Student: The target is the Filamentation induced by cAMP protein Fic-like C-terminal domain-containing protein from Gammaproteobacteria.

Target sequence: MTFPSSQVVTPQVTPQVTPQVGELVKVLDKEMNRQEMQDKLNLSDREHFRLNYLKPALDLELVEMTIPDKPNSSLQKYRLTVLGKQLRSKL

Starting nanobody: QVQLVESGGGLVQAGGSLRLSCAASGSISKYLILGWYRQAPGKQRELVAAIINGGITVYADSVKGRFTLSRDNAKNTVYLQMNSLKPEDTAVYYCNVKSGSSYWGQGTQVTVSS

Co-folded model of the target and the binder:
């Protein structure tokens, strides 16, 4: 048996919902717009929130848009999906 | 890319049982969320059950106590044991896995007659 010339420290093999996505799921107890969510999380950087909280939560379908056909609408709000609500009950 | 193939659907009398299987073309242990959704005609697709973070199992309220979700990582297969079936469980059942993208099976029909 030959070993590869570069050994990589193996991270934890079980994938995880990140702590950041977990925090969003915990605070989203009603429909909220982006600013409301950021305020609840004490986050001022819009792009940091979008990339590390909102986009992953949307991609995992833990969070959904209220107006999905107009993603950039000024009326857009976000809410937990049923999956997101069930996850929150276990956090 | 993973391919998901559901099986085990069919016609069953109310009160009966079915076991659905979802065979994946690759390792299922790398997905954050594994689960089952269902869609009845004219209705939106709805969550049935999911395994989250490799161990947290959640169920829709309508199926709690009747359905059991499990997996076999060695066989790359997710199972849904459905007991005490009711006509309102009639739907196409879809296997789903999520990691940052969402992948779906083709669905398997479950029909529960009274």

Tutor: All structures and effects on binding here come from computation, not from experiment.

Student: Numbering sequentially along each chain, what does I to P at position 56 of the binder do?

Tutor: Computed binding goes down. I56, in CDR2, rests against the target's L87 and K90, whereas proline keeps only K90. The binder's N53 also loses its contacts with target Q16 and V17, including a hydrogen bond to the V17 backbone. Proline restricts the backbone, so it may disturb the loop beyond its own position. The starting design remains the reference.

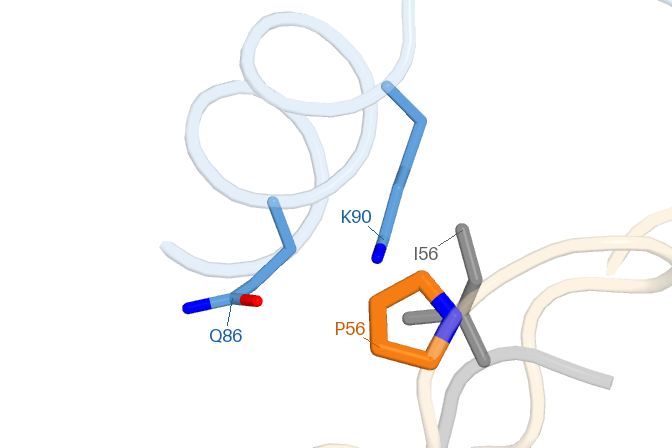
I to P at position 56 near target Q86 and K90, with the old binder overlaid on the new pose: old side chain gray, new orange, target residues blue. Each close-up shows one of several predicted models, with close polar atoms joined by dashes; the discussion ignores those that don't recur across predictions.

Student: How about K to R at position 98 with S to H at position 102?

Tutor: The pair brings computed binding down. In CDR3, K98 lies against target L60 and E61 and forms a salt bridge with E61. Arginine gives up that bridge and hydrogen-bonds to the L60 backbone. H102 touches E61 and bonds to the target's D59 backbone, while binder R45 picks up a bridge to E61. The new arrangement apparently does not repay the loss, though neither substitution can be blamed alone.

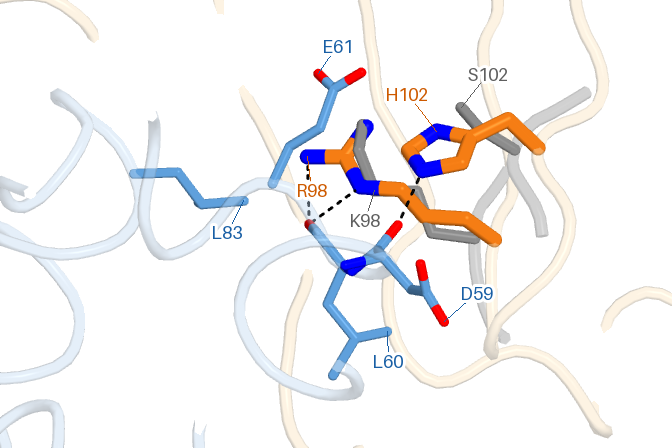
K to R at position 98 and S to H at position 102, overlaid near target D59, L60, E61 and L83.

Student: And G to S at position 100?

Tutor: Computed binding is essentially unchanged. This CDR3 glycine only grazes target D59 and L60, and serine grazes D59, so little seems to be at stake. The reference stays.

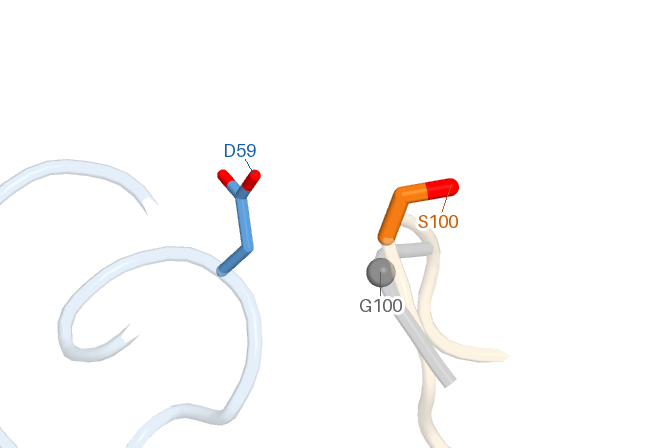
G to S at position 100, beside target D59.

Student: What happens with I to T at position 52?

Tutor: Computed binding goes up, making this variant the reference. I52 in CDR2 sits against target L83 and L87, while the smaller threonine only brushes V17 and L87. Elsewhere, binder I33 gains target L62 and binder K98 gains L83, although N53 loses its packing on V17 and V58 loses K90. Removing bulk may let the neighbors settle more closely on the target's leucines.

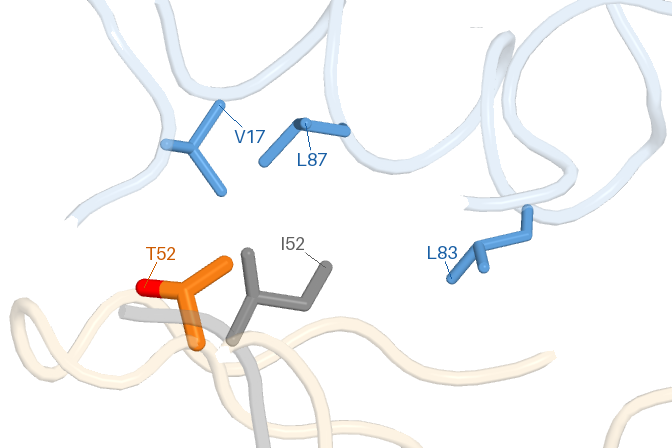
I to T at position 52, with target V17, L83 and L87.

Student: What of G to D at position 54 together with G to S at position 100?

Tutor: Up goes computed binding, and the reference takes both substitutions. G54 in CDR2 skims target Q16, the aspartate has no stable contact, and position 100 still just grazes target D59. The contacts do not explain the gain. S100 alone made no difference earlier, which hints at D54, but that was before T52 was present.

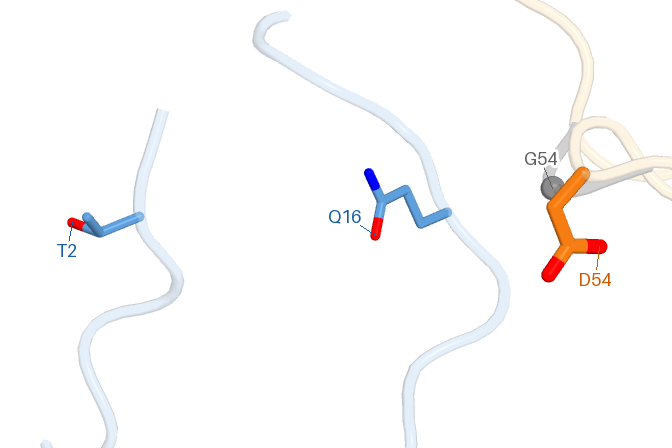
G to D at position 54, with target T2 and Q16.

Student: Suppose we combine Y to D at position 59 and K to E at position 98.

Tutor: Computed binding goes down sharply, and no reliable bound structure emerges. In the reference, binder Y59 in CDR2 only skims target Q86, while K98 touches L60, E61 and L83 and makes the salt bridge. Glutamate there would face the target's E61 with a like charge. Repulsion is plausible, but the two substitutions are not separated.

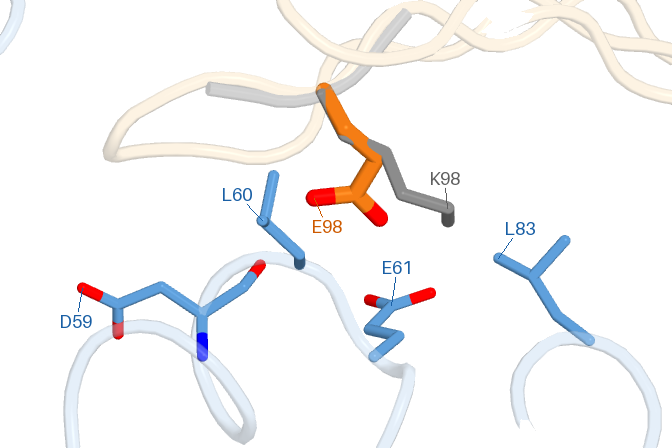
K to E at position 98, laid onto the reference pose near target D59, L60, E61 and L83.

Student: What does I to T at position 33 give?

Tutor: A large drop in computed binding, with no trustworthy pose. I33 in CDR1 nestles against three target leucines, L60, L62 and L83. Threonine is shorter and brings a hydroxyl into that oily patch, so it probably fills the space poorly. The same exchange helped at position 52, which shows how much the surroundings matter.

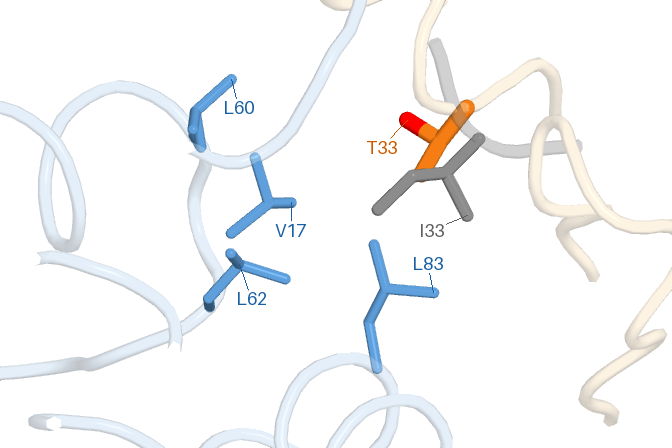
I to T at position 33, among target V17, L60, L62 and L83.

Student: And S to K at position 100?

Tutor: Computed binding holds about level, so serine stays. Lysine might in principle pair with the target's D59, but it only grazes it, as serine does. A nearby opposite charge does not guarantee a salt bridge.

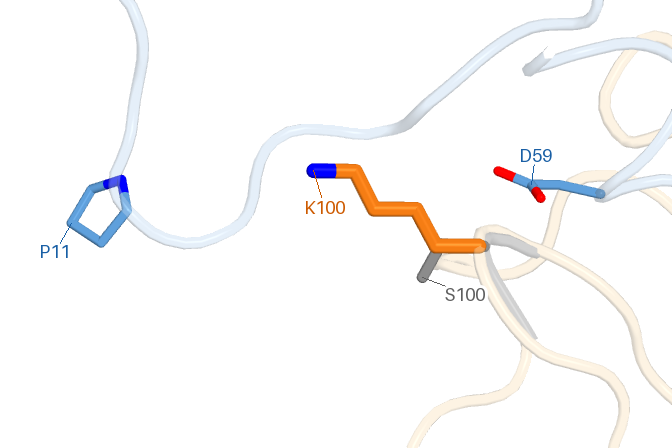
S to K at position 100, with target P11 and D59.

Student: How does L to V at position 32 fare?

Tutor: It sends computed binding up and joins the reference. L32 in CDR1 contacts target P15, Q16 and L60; valine keeps all three and adds V17. Binder N53 trades a hydrogen bond to the P15 backbone for packing against that residue. The compact side chain seems to fit this target loop more snugly.

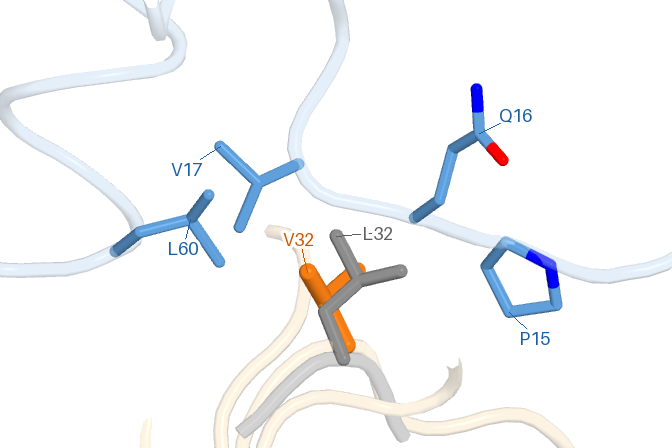
L to V at position 32, against target P15, Q16, V17 and L60.

Student: What about S to I at position 99?

Tutor: Computed binding goes down a long way. S99 in CDR3 lightly touches target D59 and L60, and isoleucine only skims L60. A hydrogen bond from the binder's framework D61 to target Q86 also disappears. The light local contacts hardly explain so large a loss; perhaps a branched residue beside K98 alters the loop.

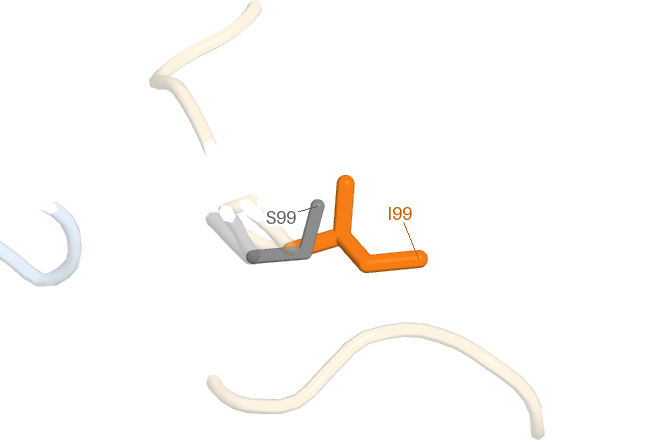
S to I at position 99, with the old binder overlaid on the new pose and no target residue close enough to draw.

Student: Then S to R at position 99 with S to Y at position 102?

Tutor: Again computed binding goes down steeply, this time without a dependable pose. The serines make only glancing contacts, S99 with target D59 and L60, and S102 with E61. Two large side chains may crowd CDR3, but this variant cannot apportion the damage.

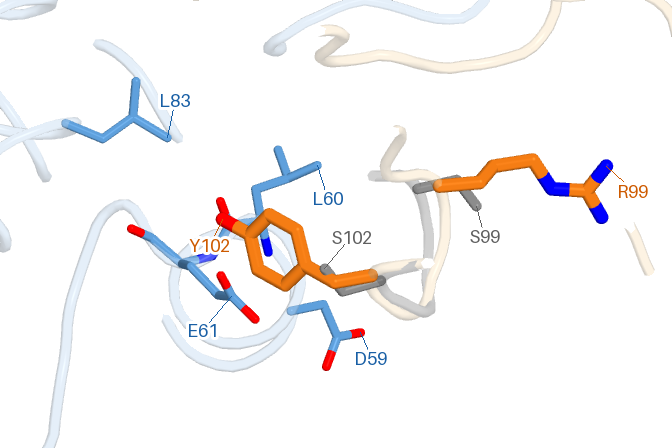
S to R at position 99 and S to Y at position 102, laid onto the reference pose near target D59, L60, E61 and L83.

Student: What comes of S to D at position 29?

Tutor: No real change in computed binding, and the reference keeps serine. Either residue just brushes target P15, so this edge of CDR1 appears to tolerate a charge without profiting from it.

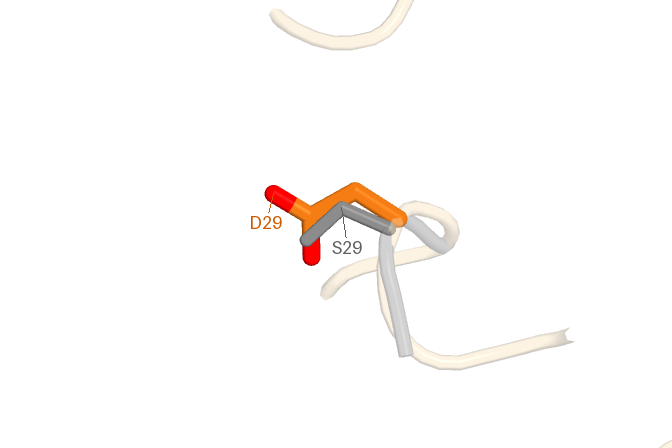
S to D at position 29, with no target residue close enough to draw.

Student: And Y to N at position 31 plus N to R at position 53?

Tutor: Together they take computed binding far down. In CDR1, Y31 grazes target P15, while asparagine grazes Q16 and L60. N53 rests on P15, but arginine merely brushes Q16, and the bond from binder D61 to target Q86 is lost. Losing the packing on P15 may matter, though either substitution could be responsible.

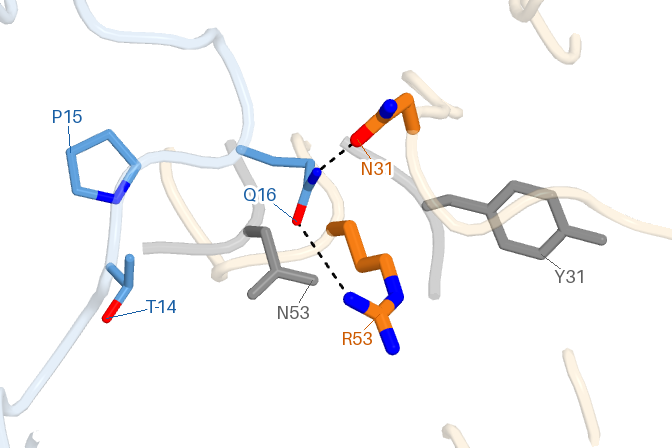
Y to N at position 31 and N to R at position 53, near target T14, P15 and Q16.

Student: What does S to Y at position 102 do by itself?

Tutor: Computed binding goes down heavily. Serine grazes target E61, whereas tyrosine ends up skimming target E64, with the binder shifted and its D61 no longer bonded to Q86. The ring probably cannot fit the original arrangement. This substitution could thus suffice to explain the loss when it was paired with R99.

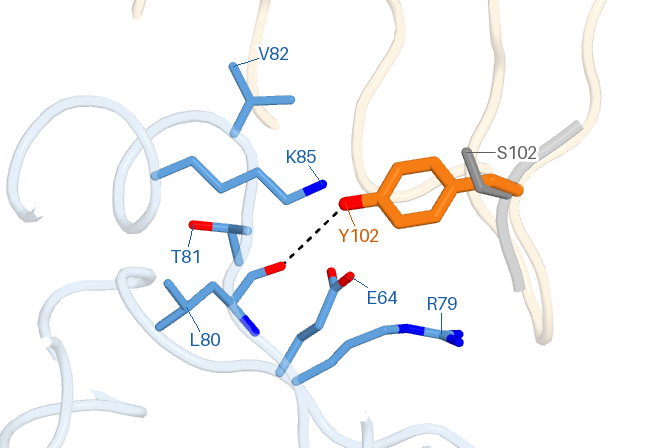
S to Y at position 102, with the old binder overlaid on the new pose near target E64, R79, L80, T81, V82 and K85.

Student: How about K to F at position 98?

Tutor: The result is a steep fall in computed binding. Phenylalanine still touches target E61 and L83, but loses L60 and cannot form the salt bridge. Binder N53 and S100 gain hydrogen bonds to the backbones of target P15 and D59, respectively, while binder D61 loses its bond to Q86. Lysine seems to suit this spot because it offers both a hydrocarbon stem for the leucines and a charged tip for the glutamate.

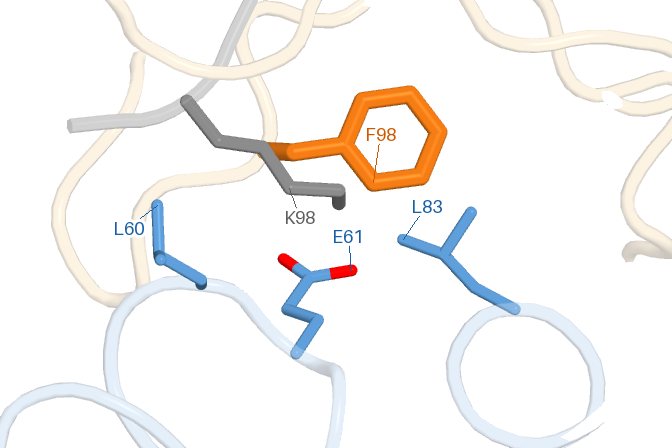
K to F at position 98, with target L60, E61 and L83.

Student: And T to D at position 57 with K to L at position 98?

Tutor: Computed binding goes down by a wide margin. D57 in CDR2 keeps threonine's backbone hydrogen bond to target K90 and adds a salt bridge to it. But L98 retains only L60, losing E61 and L83, and the binder shifts. The loss echoes the phenylalanine variant, although D57's own effect remains unknown.

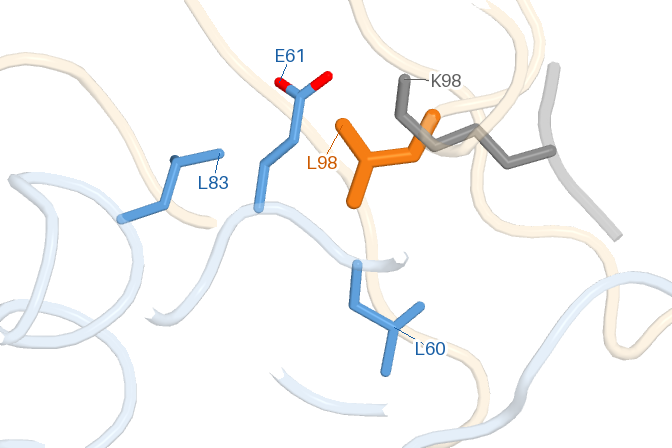
K to L at position 98, with the old binder overlaid on the new pose near target L60, E61 and L83.

Student: What about N to D at position 53 with Y to A at position 59?

Tutor: That pair also drives computed binding far down. Position 53 moves its contact from target P15 to Q16, alanine skims Q86 as tyrosine does, and binder D61 loses its hydrogen bond to Q86. A charge beside D54 or the missing aromatic ring could unsettle CDR2, but the contacts do not say which.

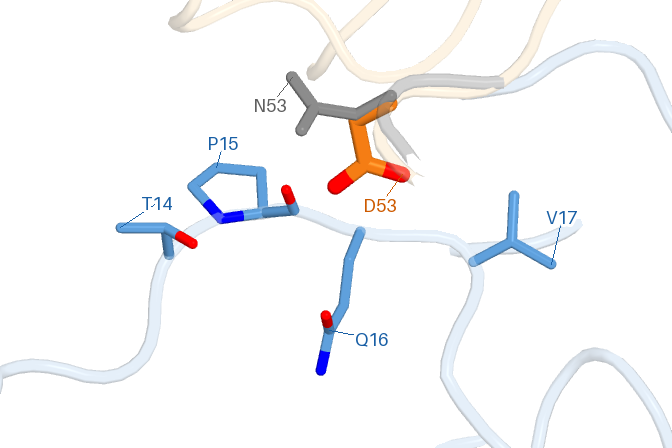
N to D at position 53, near target T14, P15, Q16 and V17.

Student: Which design comes out best overall?

Tutor: The one carrying V32, T52, D54 and S100, whose computed binding is far above the start's, with a confidently predicted interface.

Its sequence: QVQLVESGGGLVQAGGSLRLSCAASGSISKYVILGWYRQAPGKQRELVAAITNDGITVYADSVKGRFTLSRDNAKNTVYLQMNSLKPEDTAVYYCNVKSSSSYWGQGTQVTVSS

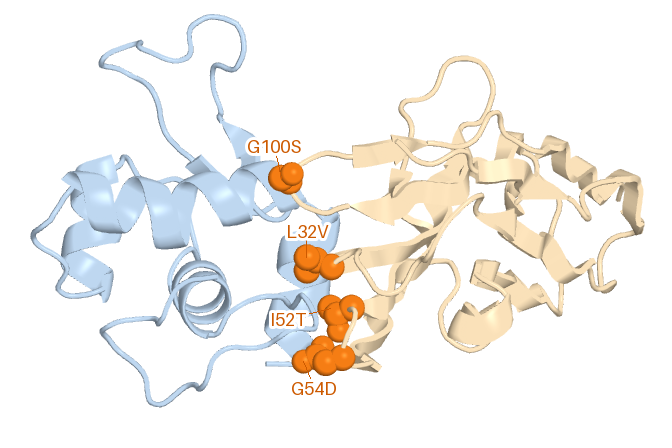
The final complex, with the target pale blue, the binder pale orange and side chains that differ from the start as orange spheres.

Student: So what does this target want from a binder?

Tutor: The predictions favor closely fitted hydrophobic side chains with a lysine alongside. Binder I33 covers target V17, L60, L62 and L83, V32 fits against P15 through V17 and L60, and framework L47 meets V82 and L83. K98 supplies both packing and the salt bridge to target E61; every variant replacing it fares worse.

Around that core, the favored design has a small threonine at 52 and N53 on target P15. Binder I56 and the T57 backbone engage target K90, while binder V58, D61 and K64 meet Q86, the latter two through hydrogen bonds. Positions 29 and 100 tolerate the substitutions tried.

The predictions argue against threonine at 33, proline at 56, giving up K98, and bulky residues at 99 or 102, even though the serines there make so little contact with the target.